Mutating a three-helix-style minibinder against a winged helix protein, one mutant at a time

The surface that this binder covers is mostly helical, with a greasy middle and charged residues around it. It belongs to a winged helix DNA-binding protein from Candidatus Naiadarchaeales, and the sequence used may be only one domain of it. The binder is a minibinder of 85 residues. Every structure and every binding effect described here is computed, not measured: plausible, perhaps, but only a prediction.

Target sequence: MPAKSEKSELEALFFRDKPARLLVHIKKEHRSYASVLSRQINATYAHTKEILDRMHSLGLVTFSKTGRTKYVTLTPVGKDLAEHFEALIFKRMGSK

Starting binder sequence: SEEEIEEEEQKFELSFFMSQVMYLMKLMPLEKKIAAAEENGEDKEKEEFYKREYRRTLKAYMALLERFERRMREIEERRRRAREQ

Predicted structure:
Amino acid sequence: MPAKSEKSELEALFFRDKPARLLVHIKKEHRSYASVLSRQINATYAHTKEILDRMHSLGLVTFSKTGRTKYVTLTPVGKDLAEHFEALIFKRMGSK
Amino acid sequence: SEEEIEEEEQKFELSFFMSQVMYLMKLMPLEKKIAAAEENGEDKEKEEFYKREYRRTLKAYMALLERFERRMREIEERRRRAREQ
Repeated sequence: MPAKSEKSELEALFFRDKPARLLVHIKKEHRSYASVLSRQINATYAHTKEILDRMHSLGLVTFSKTGRTKYVTLTPVGKDLAEHFEALIFKRMGSK
Repeated sequence: SEEEIEEEEQKFELSFFMSQVMYLMKLMPLEKKIAAAEENGEDKEKEEFYKREYRRTLKAYMALLERFERRMREIEERRRRAREQ
């Protein structure tokens, strides 16, 4: 029963944890732009930018430029963290 | 107002994410140390120390998740009331 309660809480967390969802989406995308990412996590561009800047300060992402447009990639630490988020969620949800 | 609630939610989400990163950065190395210690088998005291630290840290992380979920419910309830105004 405790595992069932934890599973439900992790599901709710994932849906409402926009920063964690953002990190996972960056991992899945070949090339990630803030505008695309904001749509994927259902957040304003401004809030998405704020999250990305915080991730950058933690060493989880880097920004690169193609012309005047920035795109986002994961650092090795950011990739490991994103994989751990995915593994933790699936492990708690019974790995379907 | 709905704008004030949204700002509160965004700040809380970011603060929660920072706390999650802190705990996961502790748990991830412990998972590796436990696996290595179990494979080696030569230092049972270190193995038990890592497992004890892992359990303690995981319990704190689970408590953080429970607090986050509870807080988000409160925020959603406030948003619903604000819309009924």

Two binder helices do the work. On helix 1, Phe17 sits among target residues Pro19, Ala20, Met55, Leu60 and Phe85, while Leu14 lies against target Glu50, Ile51 and Arg54. Further along, Val21, Leu24 and Met28 cover target Leu58, Leu81 and His84. On helix 2, Leu65 and Phe68 meet target Leu13, and Glu76 forms a salt bridge with target Arg16. Each mutant below is built on the incumbent, the best design so far, which at first is the starting design.

The first mutant is Phe17Met/Glu66Ile. Phe17 fills the greasy pocket just described; Glu66, on helix 2, has no lasting contact with the target. Adding Phe17Met/Glu66Ile to the binder should make binding much weaker, so the incumbent stays. The model finds no reliable placement for this mutant, so no new contacts can be read. Met is greasy too but lacks the flat aromatic ring, which may be what the pocket misses, though the pair cannot be separated.

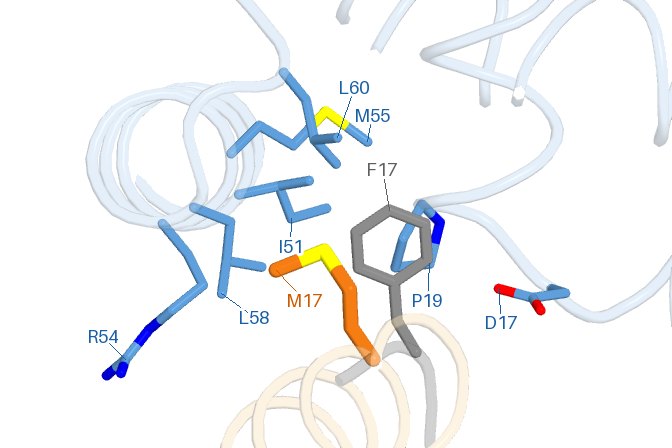
Phe17Met in close-up, with the old side chain gray, the new one orange and target residues including Pro19, Met55, Leu58 and Leu60 blue. Each close-up shows one of several predicted models, with close polar atoms joined by dashes; the text counts only contacts that most of the models share.

The next mutant, Phe17Asn, changes the same pocket residue alone. Binding after Phe17Asn is predicted to be much weaker, and the starting design remains the incumbent. Again no trustworthy pose emerges. Asn is small and polar, so it probably cannot replace a large greasy ring among Pro19, Met55 and Leu60 of the target.

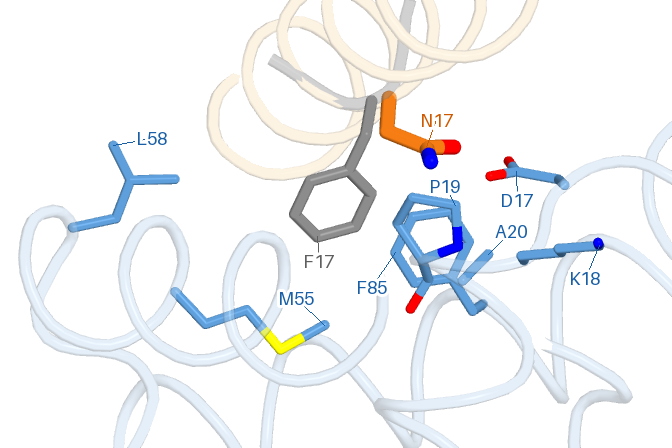
Phe17Asn laid onto the earlier design's pose, near target Pro19, Ala20, Met55 and Phe85.

Attention moves to helix 2 with Glu66Tyr/Phe68Glu. Glu66 touches nothing steadily, and Phe68 rests on target Leu13. Glu66Tyr/Phe68Glu leaves the predicted hold of the binder on the target, versus the incumbent, about as it was, and the mutant is not carried forward. Tyr66 now meets target Glu6 and Glu9, and Glu68 still lies against Leu13. Perhaps the added aromatic contact offsets the loss of a greasy ring at 68, but the two effects are not isolated.

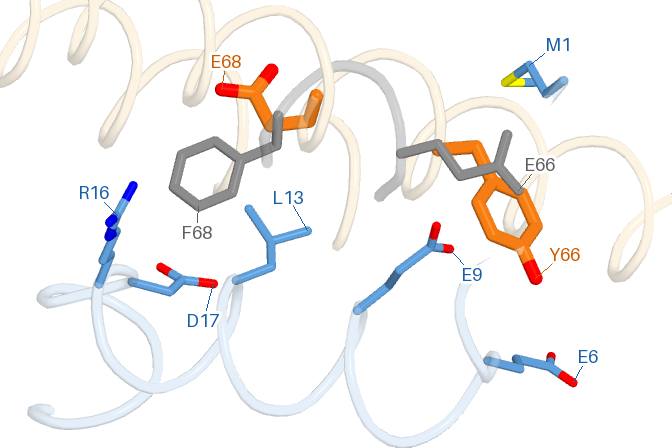
Glu66Tyr/Phe68Glu beside target Glu6, Glu9, Leu13 and Arg16.

Leu14Tyr/Glu69Asp returns to helix 1 and adds a change on helix 2. Leu14 packs against target Glu50, Ile51 and Arg54, while Glu69 has no steady partner. Adding Leu14Tyr/Glu69Asp to the binder should make binding much weaker; the incumbent is kept. No dependable pose is left to inspect. Tyr is much bulkier than Leu and may not fit here, though the paired design leaves some doubt.

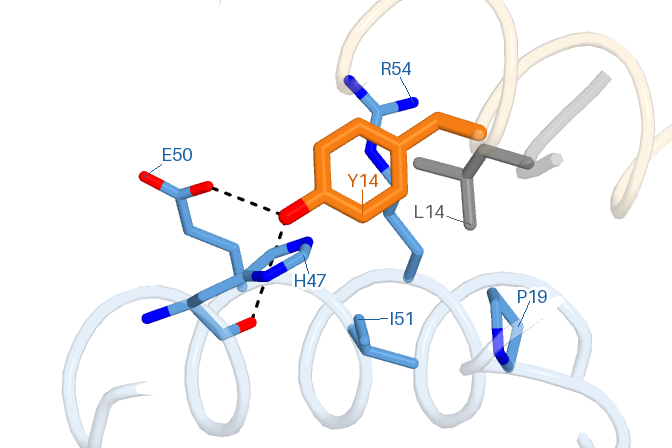
Leu14Tyr near target His47, Glu50, Ile51 and Arg54.

In Glu13Gly/Glu76Gln, two acidic residues go. Glu13 only grazes target Arg16, Lys18, Pro19 and His47, whereas Glu76 holds the salt bridge with target Arg16. Binding after Glu13Gly/Glu76Gln is predicted to be about the same, and the mutant is set aside. Neither new residue makes a steady contact. Even the lost salt bridge seems to cost little, perhaps because charged pairs exposed to water often contribute modestly.

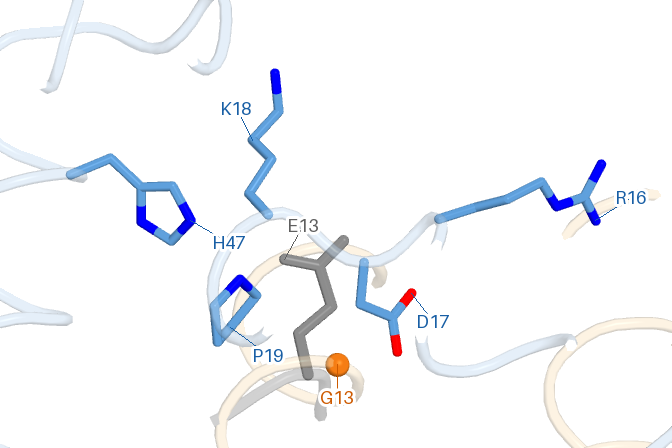
Glu13Gly near target Arg16, Lys18, Pro19 and His47.

Phe68Tyr is a single substitution on helix 2, where Phe68 covers target Leu13. Phe68Tyr leaves the predicted hold of the binder on the target, versus the incumbent, tighter, and this mutant becomes the new incumbent. Tyr68 now meets target Phe14 instead of Leu13. Tyr keeps an aromatic ring, so a ring-to-ring contact with Phe14 is a plausible source of the gain.

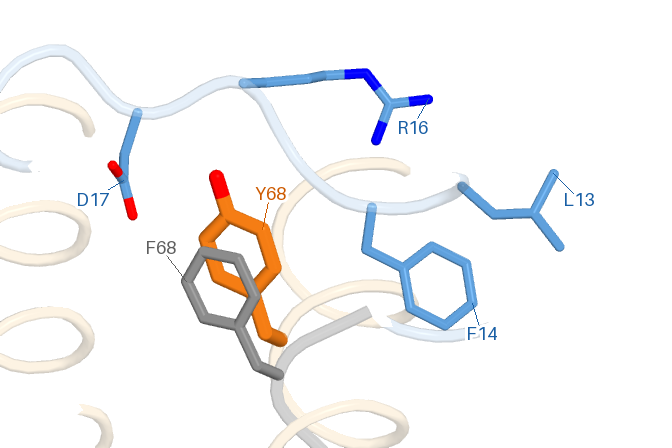
Phe68Tyr near target Leu13, Phe14, Arg16 and Asp17.

On the new incumbent comes Glu31Asn/Tyr61Glu. Glu31, near the end of helix 1, makes a salt bridge with target Lys7 and lies against Lys4. Tyr61, on helix 2, packs on target Lys7 and Glu11 and hydrogen-bonds to Glu11. Adding Glu31Asn/Tyr61Glu to the binder should make binding much weaker, so Tyr68 stays in an otherwise unchanged design. Both new residues lose their target contacts, and nearby binder residues Leu58, Met62 and Leu65 lose some too. Swapping Tyr for an acid beside target Glu11 could add repulsion, but Glu31Asn also removes a charge that suits the lysines.

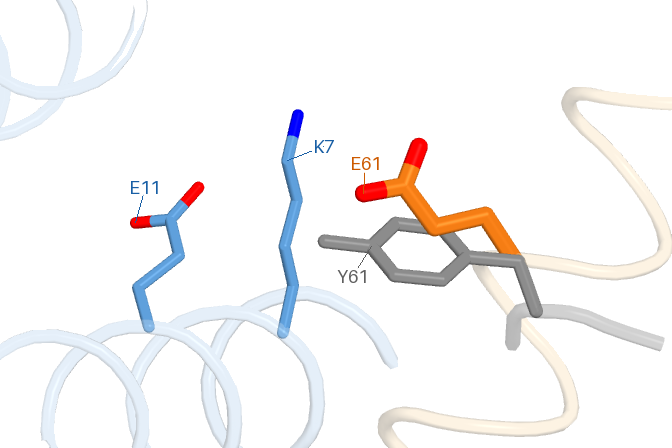
Tyr61Glu near target Lys7 and Glu11.

Leu58Ile/Tyr61His tests the same area of helix 2. The binder's Leu58 packs on target Lys7, next to Tyr61 with its contacts to Lys7 and Glu11. Binding after Leu58Ile/Tyr61His is predicted to be much weaker, and the incumbent holds. The pose shifts, neither new side chain keeps a steady contact, and Tyr68 loses target Phe14. His has a smaller ring than Tyr and no hydroxyl, which may explain part of the loss; the share due to Ile58 is unknown.

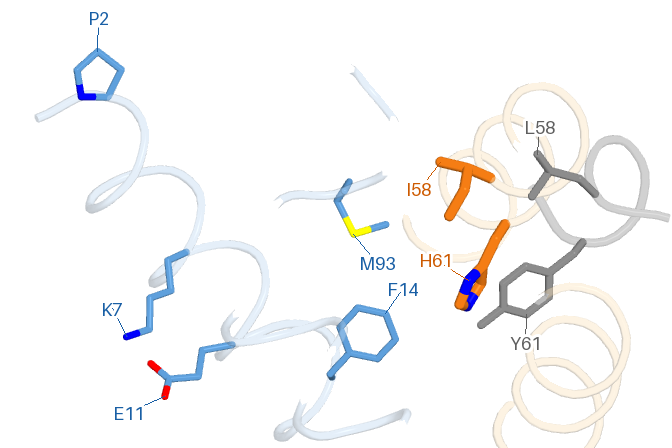
Leu58Ile/Tyr61His near target Lys7, Glu11 and Phe14.

Leu58Phe changes binder residue 58 alone, again starting from a Leu that lies on target Lys7. Leu58Phe leaves the predicted hold of the binder on the target, versus the incumbent, much looser, and it is dropped. The pose shifts once more: Phe58 reaches target Leu88, while Tyr61 loses Lys7 and Leu24 loses His84. The larger ring probably does not fit where Leu sat, and the new greasy contact does not make up for it.

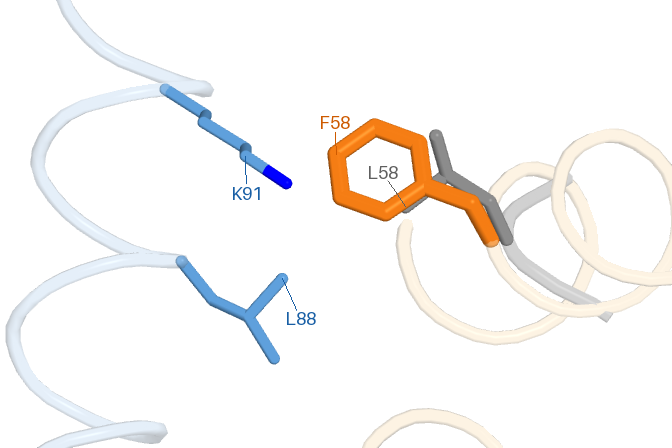
Leu58Phe in its new pose, with the old binder laid onto it, near target Leu88 and Lys91.

Arg55Tyr/Tyr61Asn pairs an arginine on helix 2 that has no steady target contact with the Tyr61 that holds Lys7 and Glu11. Adding Arg55Tyr/Tyr61Asn to the binder should make binding much weaker; the incumbent is unchanged. The model gives no pose worth trusting. Asn is far smaller than Tyr and has no ring to cover Lys7, a likely cost, although Arg55Tyr could also contribute.

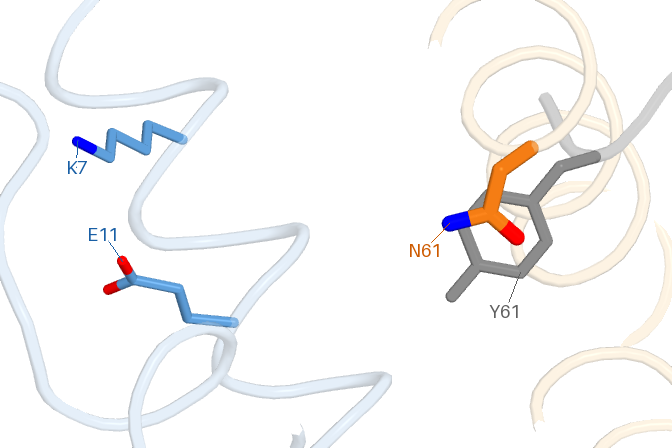
Tyr61Asn near target Lys7 and Glu11.

Met18Ser/Glu66Ile joins a helix 1 change to one on helix 2. Met18 packs on target Arg54 and Leu58, and Glu66 still lacks a steady contact. Binding after Met18Ser/Glu66Ile is predicted to be stronger, and the double mutant becomes the incumbent. Ser18 hydrogen-bonds to target Arg54, while Ile66 touches nothing steadily and Phe17 loses Ala20. A small polar side chain may suit the charged arginine better than Met does, but Ile66 could share the credit.

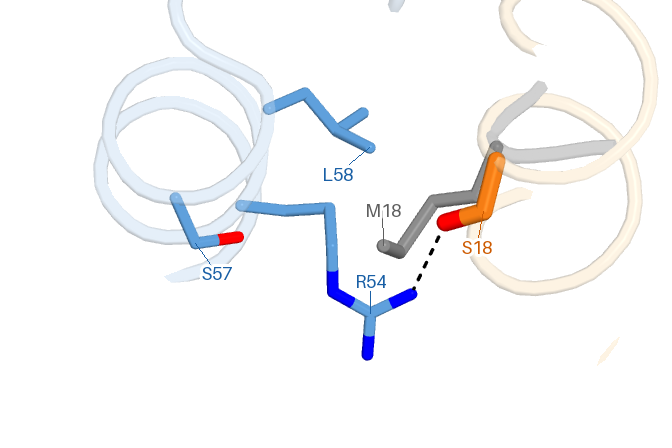
Met18Ser near target Arg54, Ser57 and Leu58.

Glu13Lys/Tyr54Leu follows. In this incumbent, Glu13 packs on target Lys18 and Pro19 and hydrogen-bonds to the backbone of Lys18; Tyr54, on helix 2, brushes target Lys4 and Lys7. Glu13Lys/Tyr54Leu leaves the predicted hold of the binder on the target, versus the incumbent, looser, so it is not kept. Lys13 gains a salt bridge with target Asp17, and Tyr68 gains a hydrogen bond to the same residue, while Leu54 has no steady contact. The contacts do not clearly explain the loss.

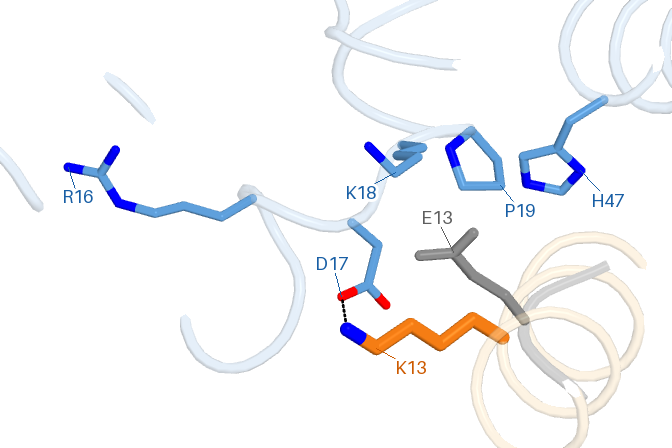
Glu13Lys near target Asp17, Lys18, Pro19 and His47.

Glu31Asp is a small, isolated change: Glu31 lies loosely by target Lys4 and Lys7. Adding Glu31Asp to the binder should make binding weaker, and the incumbent remains. Asp31 has no steady contact, and the pose shifts. The backbone of Leu14 gains a hydrogen bond to target Arg54, but Leu24 loses His84. Asp keeps the negative charge on a shorter side chain, so it may simply not reach the lysines.

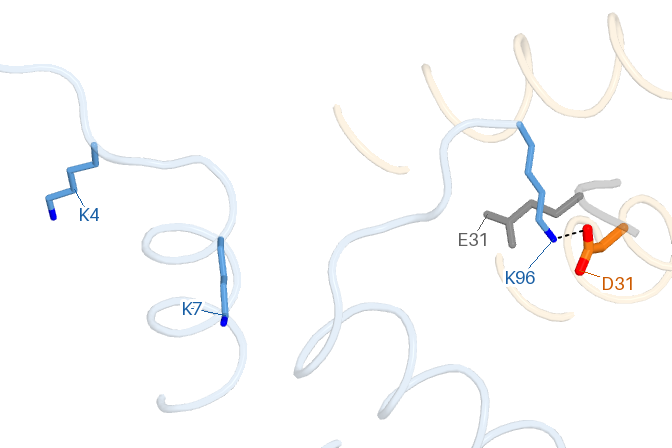
Glu31Asp near target Lys4, Lys7 and Lys96.

Phe17Tyr/Glu31Arg revisits two positions. Phe17 packs on target Pro19, Met55, Leu58, Leu60 and Phe85; Glu31 lies loosely near Lys4 and Lys7. Binding after Phe17Tyr/Glu31Arg is predicted to be much weaker, and the incumbent is retained. There is no reliable pose to read. Tyr would bring a polar hydroxyl into a greasy pocket, and Arg would bring positive charge towards lysines; either could hurt.

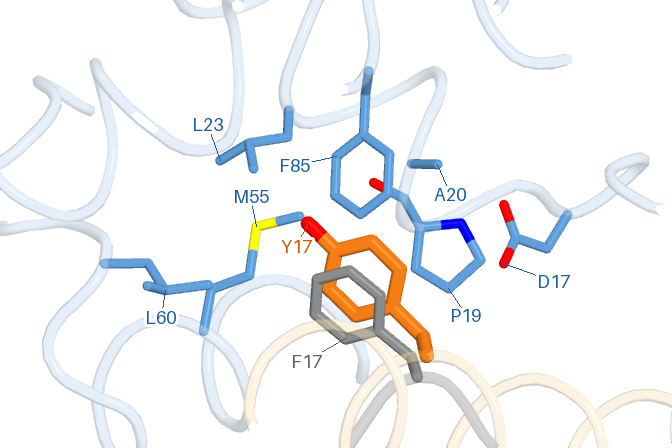
Phe17Tyr laid onto the earlier design's pose, near target Pro19, Met55, Leu60 and Phe85.

Glu76Tyr alters the far part of helix 2, where Glu76 no longer has a steady target contact. Glu76Tyr leaves the predicted hold of the binder on the target, versus the incumbent, about as it was, and it is not adopted. Tyr76 makes no steady contact either, which fits the flat result, although Met62 and Leu65 gain contacts with target Lys7 and Phe14.

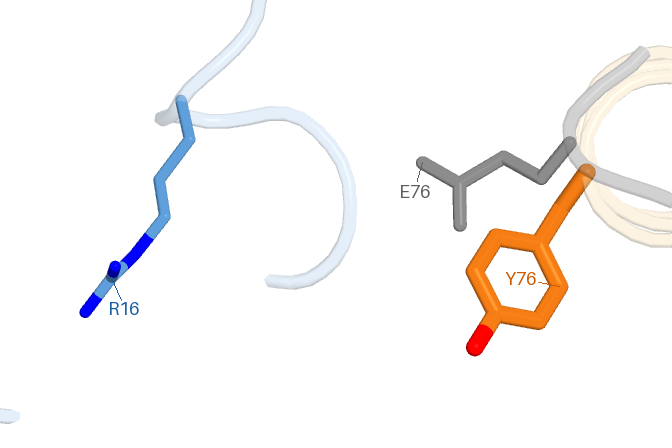
Glu76Tyr near target Arg16.

Leu14Asn isolates position 14, whose Leu packs on target Glu50, Ile51 and Arg54. Adding Leu14Asn to the binder should make binding much weaker, so Leu14 stays. No pose can be relied on. Asn is about the size of Leu but polar, which suggests that greasy character matters here.

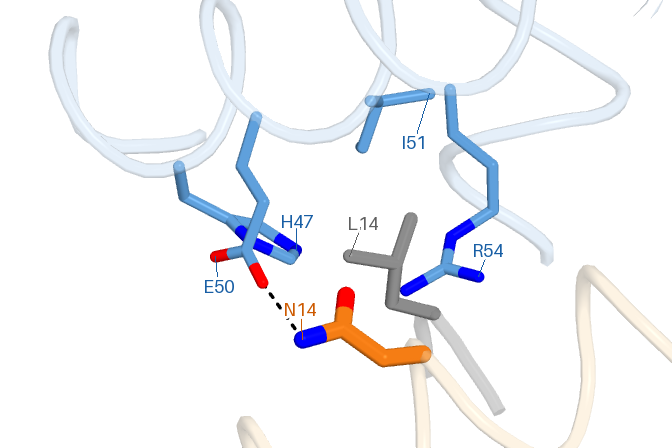
Leu14Asn near target His47, Glu50, Ile51 and Arg54.

Tyr68Phe/Glu69Asp restores the original residue at 68 and shortens its acidic neighbour. Tyr68 only skims target Phe14, Arg16 and Asp17, while Glu69 packs on Phe14 and forms a salt bridge with Arg16. Binding after Tyr68Phe/Glu69Asp is predicted to be stronger, and the mutant becomes the incumbent. The pose shifts: Phe68 packs on target Leu13, Arg16 and Asp17, Asp69 keeps the salt bridge, and Gln20 gains a hydrogen bond to Asp17. The fuller contact of Phe68 may help, but the pair is not separated, and Tyr was favored over Phe in the earlier background.

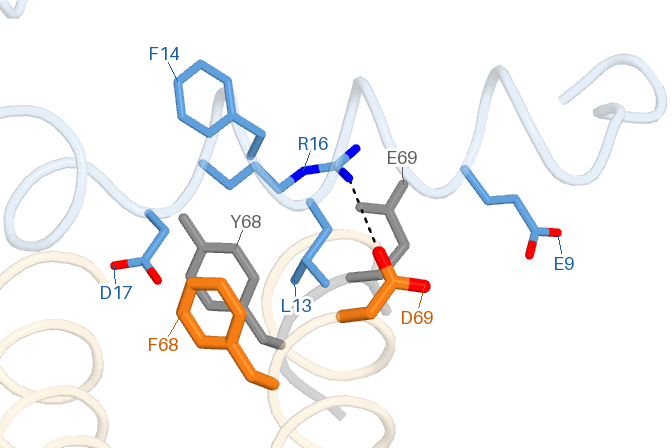
Tyr68Phe/Glu69Asp near target Leu13, Phe14, Arg16 and Asp17.

That last incumbent is the best design overall. It differs from the start by Met18Ser, Glu66Ile and Glu69Asp, with Phe back at 68, and its predicted binding is much stronger than that of the starting design.

Final binder sequence: SEEEIEEEEQKFELSFFSSQVMYLMKLMPLEKKIAAAEENGEDKEKEEFYKREYRRTLKAYMALLIRFDRRMREIEERRRRAREQ

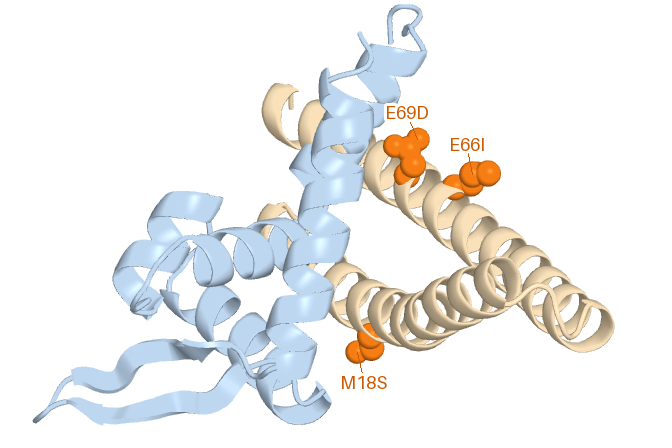
The whole final complex, with the target pale blue, the binder pale orange and the side chains that differ from the start as orange spheres.

What does this target want from a binder? The predictions favor a greasy core on helix 1. Position 17 calls for Phe: Asn alone is costly, and Met and Tyr fail in pairs. Position 14 calls for Leu: Asn alone is costly, and Tyr fails in a pair. Val21, Leu24 and Met28 extend this greasy surface over target Leu58, Leu81 and His84, though they are never varied. At position 18, a small polar Ser facing target Arg54 looks better than Met, with credit shared with Ile66.

On helix 2, the predictions favor an aromatic residue at 68, with the choice between Phe and Tyr depending on its surroundings, and an acid at 69 to pair with target Arg16. Glu at 68 is tolerated when Tyr66 comes with it. Keeping Leu58 and Tyr61 is also favored, although every change at 61 is paired with another. Near target Lys4 and Lys7, Glu31 is best left alone, since even Asp is predicted to weaken binding. Positions 13 and 76 are more forgiving, but Lys13 is doubtful. Above all, avoid polar residues in the greasy pocket, and do not assume that a new contact means a better binder.